# Side-chain chemistry at the interface of a minibinder with RshC

A binder for this site on RshC, a bacterial RhsC element core protein, has to satisfy mixed chemistry. The strands present tyrosine, tryptophan and aliphatic side chains that can be buried, but these lie among acidic and basic groups that are costly to remove from water without a suitable partner.

Target sequence: MWPDNRIARDAHYLYRYDRHGRLTEKTDLIPEGVIRTDDERTHRYHYDSQHRLVHYTRTQYAEPLVESRYLYDPLGRRVAKRVWRRERDLTGWMSLSRKPQVTWYGWDGDRLTTIQNDRSRIQTIYQPGSFTPLIRV

Starting design, a helical minibinder of 84 residues: GSELDKEVKELFKKYVGDKGYIDESEVDSFAAKVAELVVKLAKKKGSTKSDAEIINRLFMLLDKEEDISNLSKDSLKAILKSIL

Computed backbone of the complex, before any changes:
């Protein structure tokens, strides 16, 4: 068993891990002697009791840049990813978008059959008794 | 493994080619092909995990990449090795 909040680093990042060895934080390191005007970015990852990613945030100087949430069905299959990104509103103020960009995942049993968002729909339907996907337009 | 290297090279030839990046319109198709590949390779290695468990982990790792369009072969290989 690993200690909770284990820390590691390389030349570019400080990493934090929980007692299950899962990455929970990743933070940019500012090289020694460099003066920067922007804050370091911090990525945070949260997991459910089944060790599945359910929530992600990316912040800079305590301001949110990205937030993502992930939805799973009772069988543990990912069914949705919702992403809110920082954007400028009509008044010029920066904040997370009101509406997320949504990706939907479609399943037939244990097989992934579709990936769909606002821009495209891709179906990866497998033929009965086959694992070869079919391409859709 | 050499099979992993071969499969990744073929995938990048298809989606990246000479342009050096993956079109945004193809990112989801690329992710689907990577999902097929990782499931195939995991089962060859005797994995007892379901396709959904393998794919969920793949998508979690891909979600940690800031820019899939500029994903490198080395980054993808590292992701796949961590699953396999």
């Amino acid at each position: 068993m690993w200690p909770d909040n284990r820390i590691a680093r390389d030349a570019h990042y400080l990493y934090r891990y929980d007692r299950h060895g899962r990455l929970t934080e990743k933070t940019d390191l500012i090289p020694e002697g460099v003066i920067r005007t922007d804050d370091e970015r911090t990525h945070r990852y949260h997991y459910d009791s089944q060790h599945r990613l359910v929530h992600y945030t990316r912040t800079q100087y305590a301001e949110p840049l990205v937030e993502s949430r992930y939805l799973y069905d009772p069988l543990g299959r990912r069914v949705a990813k919702r992403v809110w990104r920082r954007e400028r509103d009509l008044t010029g103020w920066m904040s997370l978008s009101r509406k997320p960009q949504v990706t939907w995942y479609g399943w037939d049993g244990d097989r992934l059959t579709t990936i769909q968002n606002d821009r495209s729909r891709i179906q990866t339907i497998y033929q009965p008794g086959s694992f070869t996907p079919l391409i859709r337009v | 493994g050499s099979e992993l290297d071969k499969e990744v090279k073929e995938l990048f030839k298809k989606y990246v080619g000479d342009k050096g990046y993956i079109d945004e319109s193809e990112v989801d198709s690329f992710a689907a092909k990577v999902a097929e590949l990782v499931v195939k390779l995991a089962k060859k290695k005797g994995s007892t995990k379901s396709d959904a468990e393998i794919i969920n982990r793949l998508f979690m790792l891909l979600d940690k990449e800031e820019d899939i369009s500029n994903l490198s072969k080395d980054s993808l290989k590292a992701i796949l090795k961590s699953i396999l």

All structures and outcomes here came from computational prediction, and none from an assay. Each round edited the template, meaning the best design up to that point, and was judged against it. Edited positions always belong to the binder.

## Round 1: D51→E

With D51→E, the binder was predicted to be on par with the template. In helix 3, D51 had made a backbone hydrogen bond to the target's D110 while lying close to its like charge. Glutamate kept that bond and formed a salt bridge with the target's R111, but the new pairing brought no net benefit, and the edit was not kept.

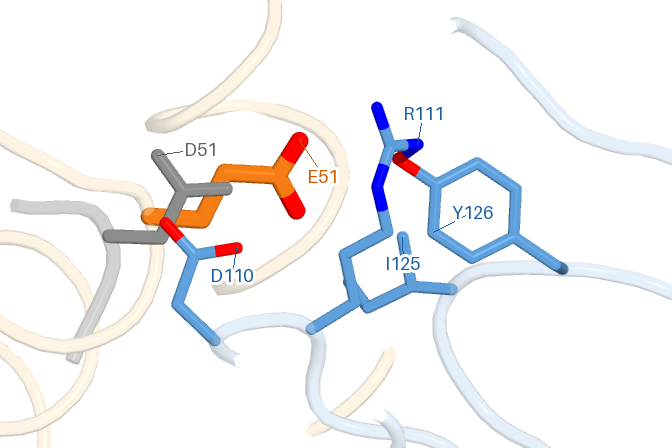
D51→E near the target's D110 and R111, with the old side chain gray, the new one orange and target residues blue. In every panel, a dashed line is a polar contact in that particular model; the text counts only contacts that most of the models share.

## Round 2: A52→K, D63→R and E66→P

Adding A52→K, D63→R and E66→P was expected to make binding far weaker. In the template, A52 rested on the target's W107, D63 paired with its R78 and K81, and the loop residue E66 paired with its R41. The variant could not be placed reliably. Losing both acids and introducing positive charge beside basic residues was a plausible cause, though the edits were not separated.

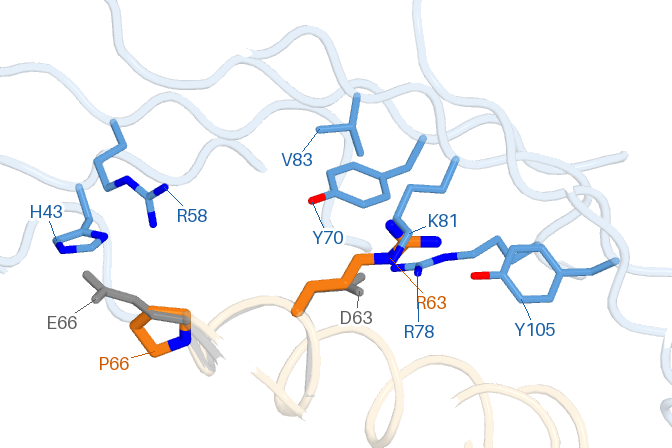
E66→P and D63→R, overlaid on the template's pose, near the target's H43, R58, R78 and K81.

## Round 3: D51→N, A52→V and D63→K

The substitutions D51→N, A52→V and D63→K were predicted to reduce affinity greatly, and no dependable pose emerged. The first two altered the contact with the target's D110 and W107, while the third put another positive charge opposite its R78 and K81. Repulsion there was a reasonable suspicion, but this round alone could not establish it.

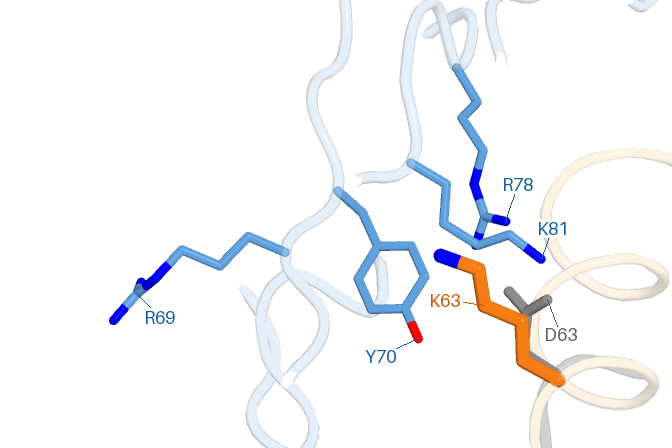
D63→K, superposed on the template's pose, with the target's Y70, R78 and K81.

## Round 4: D63→Y

With D63→Y alone, the binder was modelled as far looser than the template. Its position on the target became uncertain. Tyrosine might in principle have packed against the target's Y70, but it was bulkier than aspartate and could not replace the salt bridges to R78 and K81. This suggested that the site required a compact acid, since even a neutral replacement was poorly tolerated.

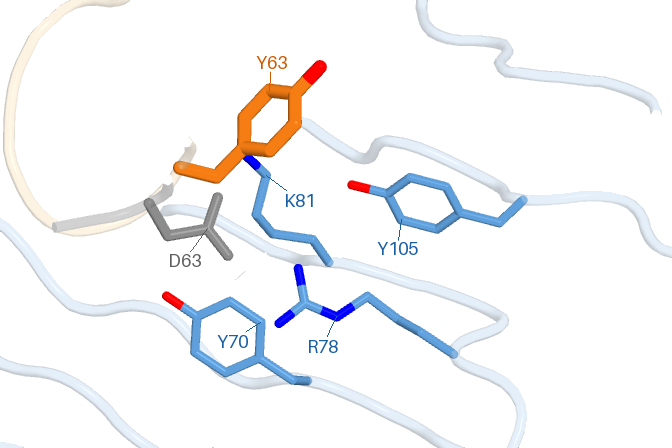
D63→Y, placed on the template's pose, among the target's Y70, R78, K81 and Y105.

## Round 5: K64→A

Adding K64→A to the binder was expected to weaken binding. The helix 3 lysine had lain against the target's Y45 and hydrogen-bonded to its Y47, and without it the complex could not be modelled with confidence. Truncation removed both a hydrocarbon chain and an amino group, leaving open which had mattered.

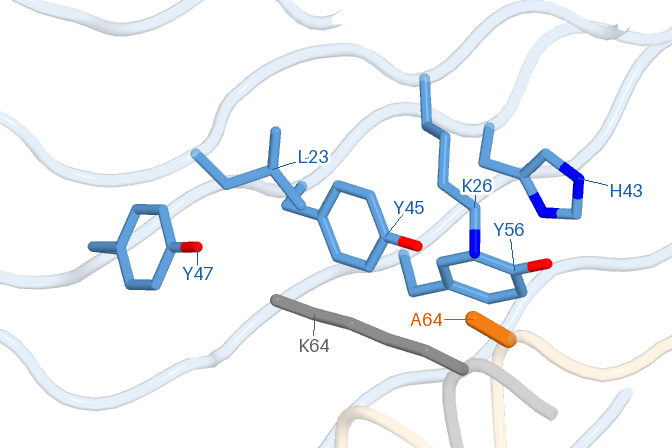
K64→A beside the target's L23, Y45 and Y47.

## Round 6: D51→N

The D51→N substitution was predicted to enhance affinity greatly, and the variant became the template. Asparagine still packed against the target's D110 and hydrogen-bonded to its backbone, but no longer confronted it with a negative charge. Relief of repulsion was the likely explanation, consistent with the lack of benefit from glutamate, which remained acidic. The loss in round 3 therefore probably arose from the accompanying edits.

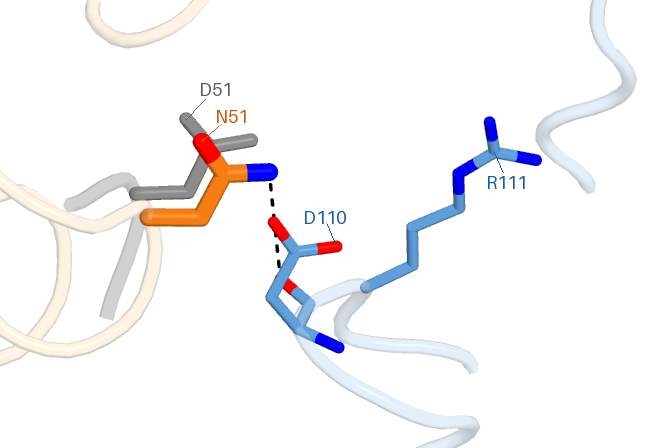
D51→N next to the target's D110 and R111.

## Round 7: K49→R, R57→L and I83→L

With K49→R, R57→L and I83→L, the binder was predicted to be far looser than the template. The original residues, from a loop, helix 3 and helix 4 respectively, had all contacted the target's W2, and R57 had also formed a salt bridge with its D4. None of the replacements held a persistent contact. The binder's E66 also came near the like charge of the target's D28. Losing the grip around W2 probably contributed, although no single edit could be blamed.

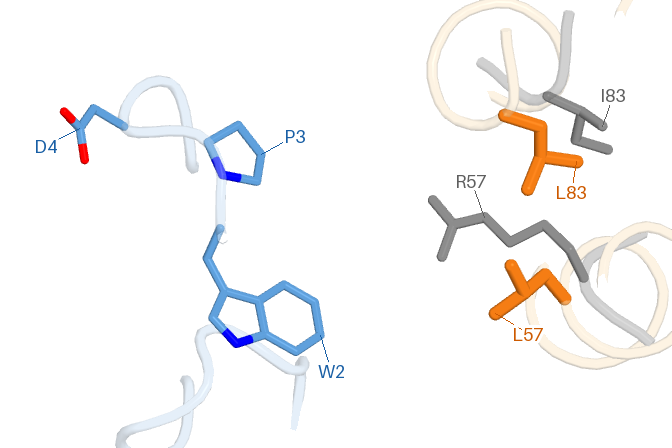
R57→L and I83→L by the target's W2, P3 and D4.

## Round 8: D28→N, A32→H and A52→V

Adding D28→N, A32→H and A52→V was expected to tighten binding, and all three were carried forward in a new template. In helix 2, N28 preserved the aspartate's packing on the target's I115 and its hydrogen bond to N117. Where A32 had only grazed the target, histidine reached L112, T113 and I115 and hydrogen-bonded to the L112 backbone. V52 kept the alanine's contact with the target's R77 and packed against D110 in place of W107.

The histidine made the most visible addition, plausibly because its ring could both cover nonpolar surface and satisfy a backbone group. The gain nevertheless belonged to the set as a whole.

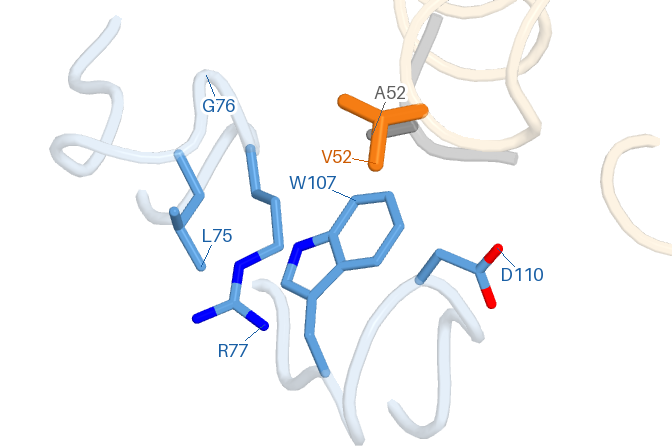
A52→V amid the target's R77, W107 and D110.

## Round 9: E53→S, I55→F and D63→A

The substitutions E53→S, I55→F and D63→A were predicted to reduce affinity sharply. The binder adopted a different pose, in which S53 no longer touched the target's W2 and F55 lay on P74 and L75, away from the isoleucine's partners W107 and L112. A63 made only marginal contacts and had no salt bridges. Removing the acid while enlarging a packed side chain may have undermined the original arrangement.

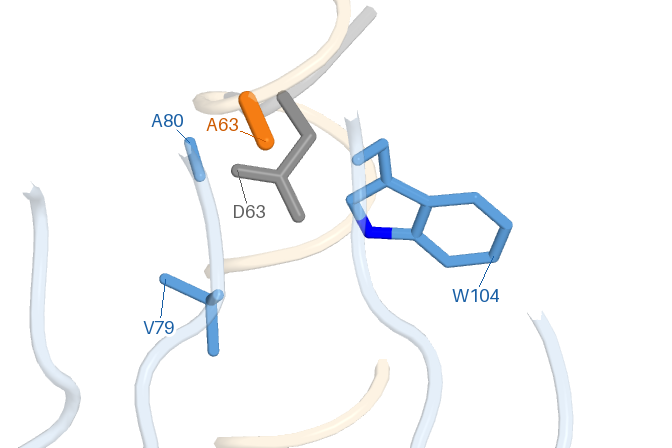
D63→A near the target's V79, A80 and W104, with the old binder laid onto the new pose.

## Round 10: F59→N, D63→F and E66→Q

With F59→N, D63→F and E66→Q, the binder was modelled as looser than the template. F59 had nestled among the target's R78, Y105, L112 and I115, while E66 had hydrogen-bonded to Y13 and H43 and paired with R58. In an altered pose, N59 bonded to the target's D73, F63 lay on L71, V79 and A80, and Q66 had no stable partner. The new contacts apparently did not compensate for the aromatic packing and salt bridges given up.

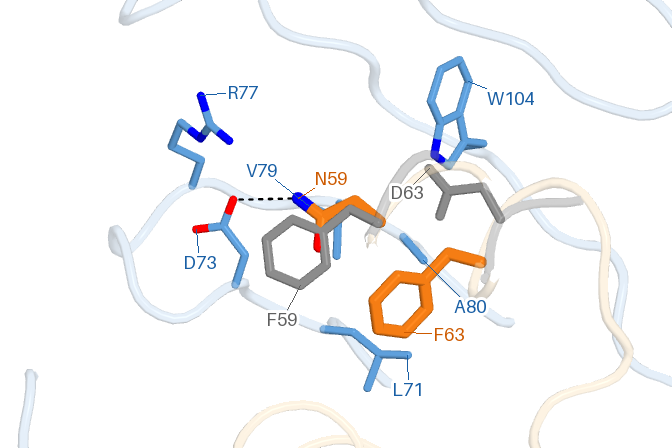
D63→F and F59→N near the target's L71, D73, V79 and A80, with the old binder superposed on the new pose.

## Round 11: S82→R

Adding S82→R was expected to leave binding about the same, and the template stood. The helix 4 serine had only brushed the target's W2, whereas arginine formed a salt bridge with its D4. However, the binder's E53 and I83 lost packing and a backbone hydrogen bond, respectively, with W2, which may have cancelled any gain.

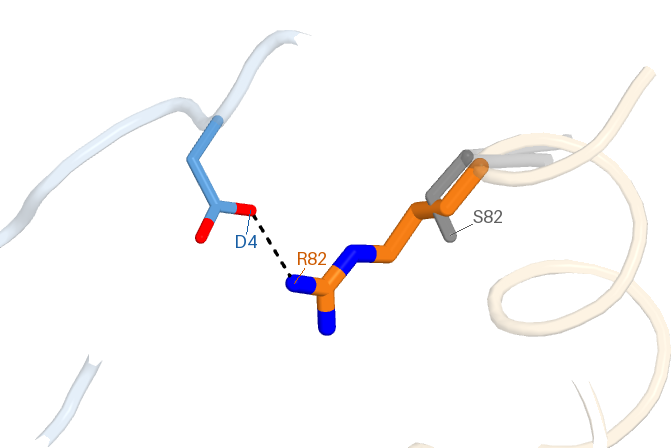
S82→R with the target's D4.

## Round 12: S75→Q

The S75→Q substitution was predicted to be neutral for affinity and was not retained. Neither side chain at this helix 4 position engaged the target consistently. The binder's V52 picked up a contact with the target's W107, without an evident effect on the outcome.

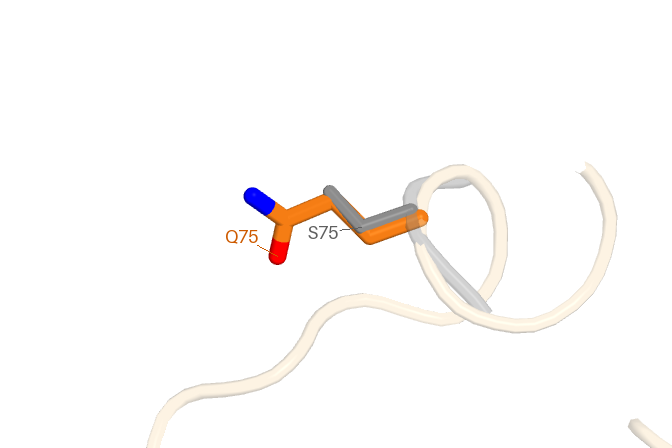
S75→Q, with no target residue near enough to draw.

## Round 13: S25→N

With S25→N, the binder was computed to be comparable to the template, which was again kept. This helix 2 position had no lasting target contact before or after the edit, so exchanging one small polar residue for another presumably left the interface undisturbed.

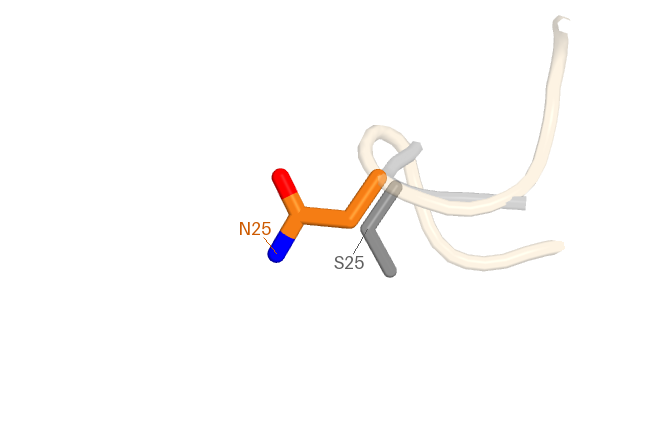
S25→N, with no target residue within drawing range.

## Round 14: A35→F, E53→Q and N56→S

Adding A35→F, E53→Q and N56→S was expected to make binding much weaker. F35 in helix 2 gained packing on the target's L112, but the binder's F59 lost contact with L112 and I115, and its H32 with T113. Q53 scarcely reached the target's W2, and S56 lost the asparagine's hydrogen bond to the G76 backbone. The new ring may have crowded established contacts, though that could not be distinguished from the polar losses.

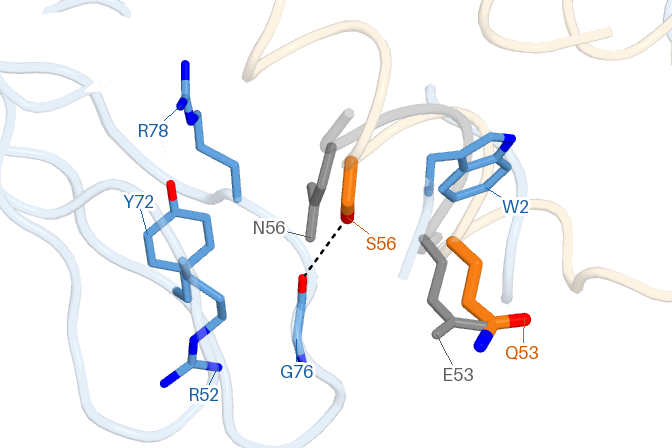
N56→S and E53→Q near the target's G76 and W2.

## Round 15: K64→M

The K64→M substitution was predicted to have little effect on affinity and was not adopted. Methionine preserved the packing on the target's L23 and Y45 and the backbone hydrogen bond to K26. The hydrogen bond to Y47 disappeared, as did the packing of the binder's K49, E53 and I54 on the target's W2. Together with the alanine result, this implied that a long, flexible chain mattered more at position 64 than a charge.

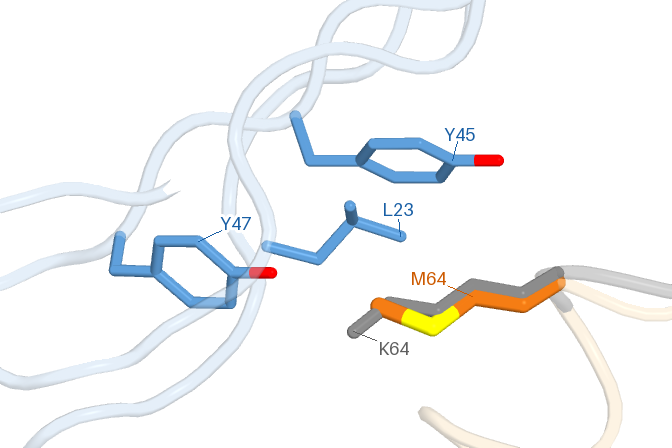
K64→M against the target's L23, Y45 and Y47.

## Round 16: N28→Q, F59→D and K64→F

With N28→Q, F59→D and K64→F, the binder was predicted to be far looser than the template, and no credible pose was found. The edits lengthened the amide that bonded to the target's N117, put a charge into the largely nonpolar site by Y105 and L112, and set a rigid ring beside Y45. The charge seemed the most disruptive on chemical grounds, but was not tested alone.

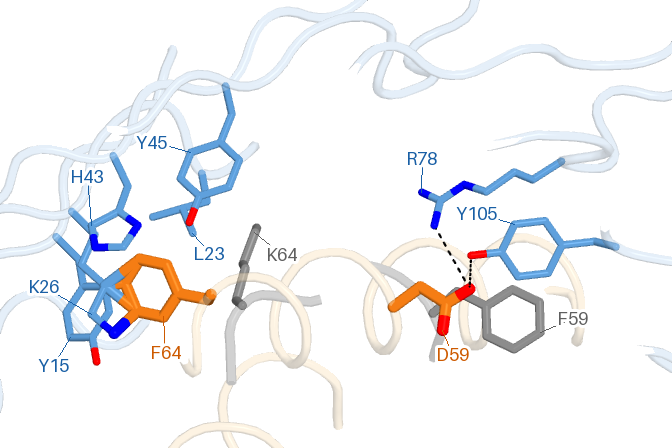
K64→F and F59→D near the target's L23, Y45, R78 and Y105.

## Round 17: N51→S, N56→S and M60→R

Adding N51→S, N56→S and M60→R was expected to weaken binding severely, and the binder's placement became unreliable. The asparagines had hydrogen-bonded to the target's D110 and G76, and M60 had packed on its Y47 and L53. Serine may have been too short to reach those partners, and arginine too polar for the methionine's site.

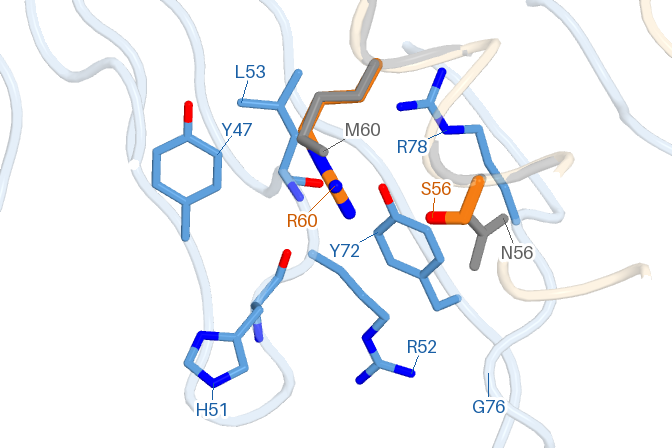
M60→R and N56→S, overlaid on the template's pose, near the target's Y47, L53 and G76.

## Round 18: H32→Q, E53→K and N56→Y

The substitutions H32→Q, E53→K and N56→Y were predicted to reduce affinity greatly. They removed the ring lying on the target's L112, T113 and I115, reversed a charge beside its W2, and replaced the amide bonded to its G76 with a large aromatic group. With no trustworthy pose, the contacts could not show which change was responsible.

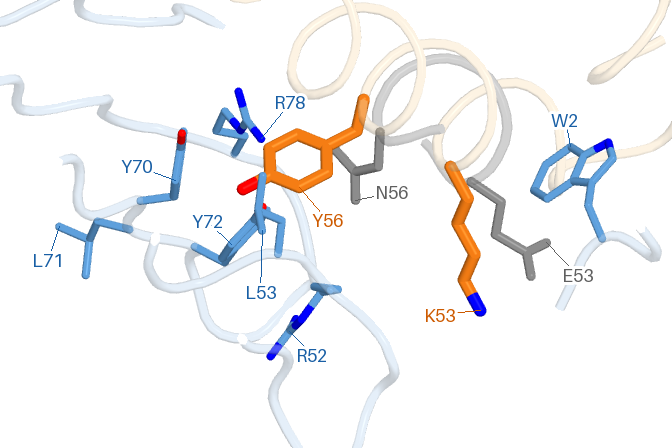
N56→Y and E53→K, placed on the template's pose, near the target's Y72, R78 and W2.

## Round 19: F59→R

With F59→R, the binder was modelled as far looser than the template and lacked a well-defined pose. The edit replaced a ring packed against the target's Y105, L112 and I115 with a positive charge next to its R78. Along with the asparagine and aspartate variants, this isolated edit suggested that position 59 needed hydrophobic bulk.

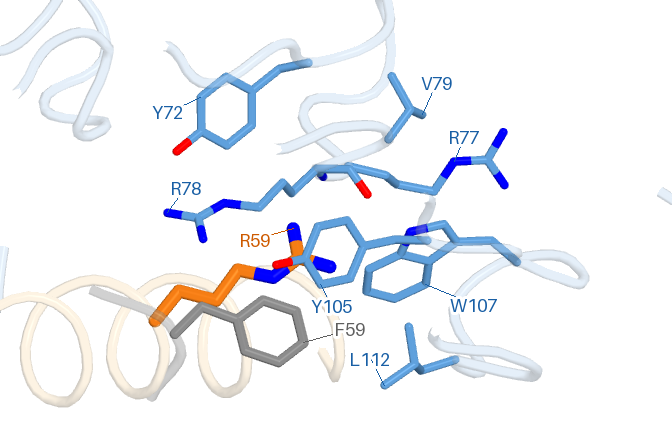
F59→R, superposed on the template's pose, among the target's R78, Y105, W107 and L112.

## The resulting design

The best design was the template established in round 8, carrying D28→N, A32→H, D51→N and A52→V. It was predicted to bind far more tightly than the starting design, and its interface was modelled with confidence.

Final sequence: GSELDKEVKELFKKYVGDKGYIDESEVNSFAHKVAELVVKLAKKKGSTKSNVEIINRLFMLLDKEEDISNLSKDSLKAILKSIL

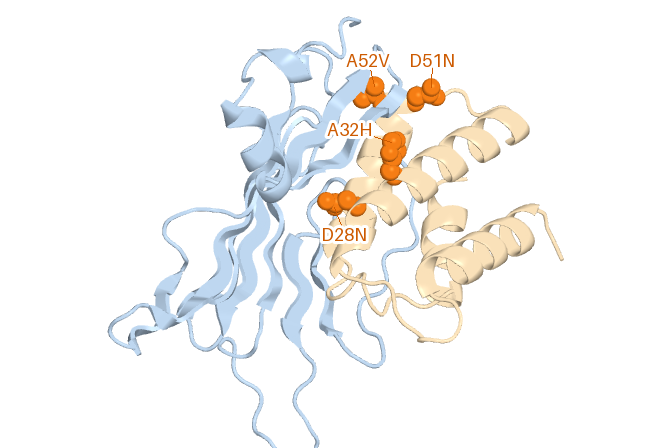
The final complex, with the target pale blue, the binder pale orange and the side chains that differ from the start as orange spheres.

## What the target wants from a binder

The predictions favored an interface carried by the binder's helix 3, with the clearest evidence coming from single edits. Position 51 preferred a neutral amide beside the target's D110. Position 59 favored phenylalanine against the target's Y105, L112 and I115, and position 63 an aspartate facing its R78 and K81. Position 64 called for a long chain, lysine or methionine, along the target's L23 and Y45.

Support for the other positions came from combined edits and was less specific. It favored the binder's N28, H32 and V52 as a set, nonpolar I55 and M60, an amide at 56 for the target's G76 backbone, and an acid at 66 near its R58. It also favored preserving the binder's K49, E53, R57 and I83 around the target's W2.

The changes to avoid, according to the predictions, were an acid at 51, a polar or charged residue at 59, loss of the acid at 63 and truncation at 64. Polar exchanges at 25 and 75, away from the interface, offered no computed advantage, and neither did the added salt bridges at 51 and 82.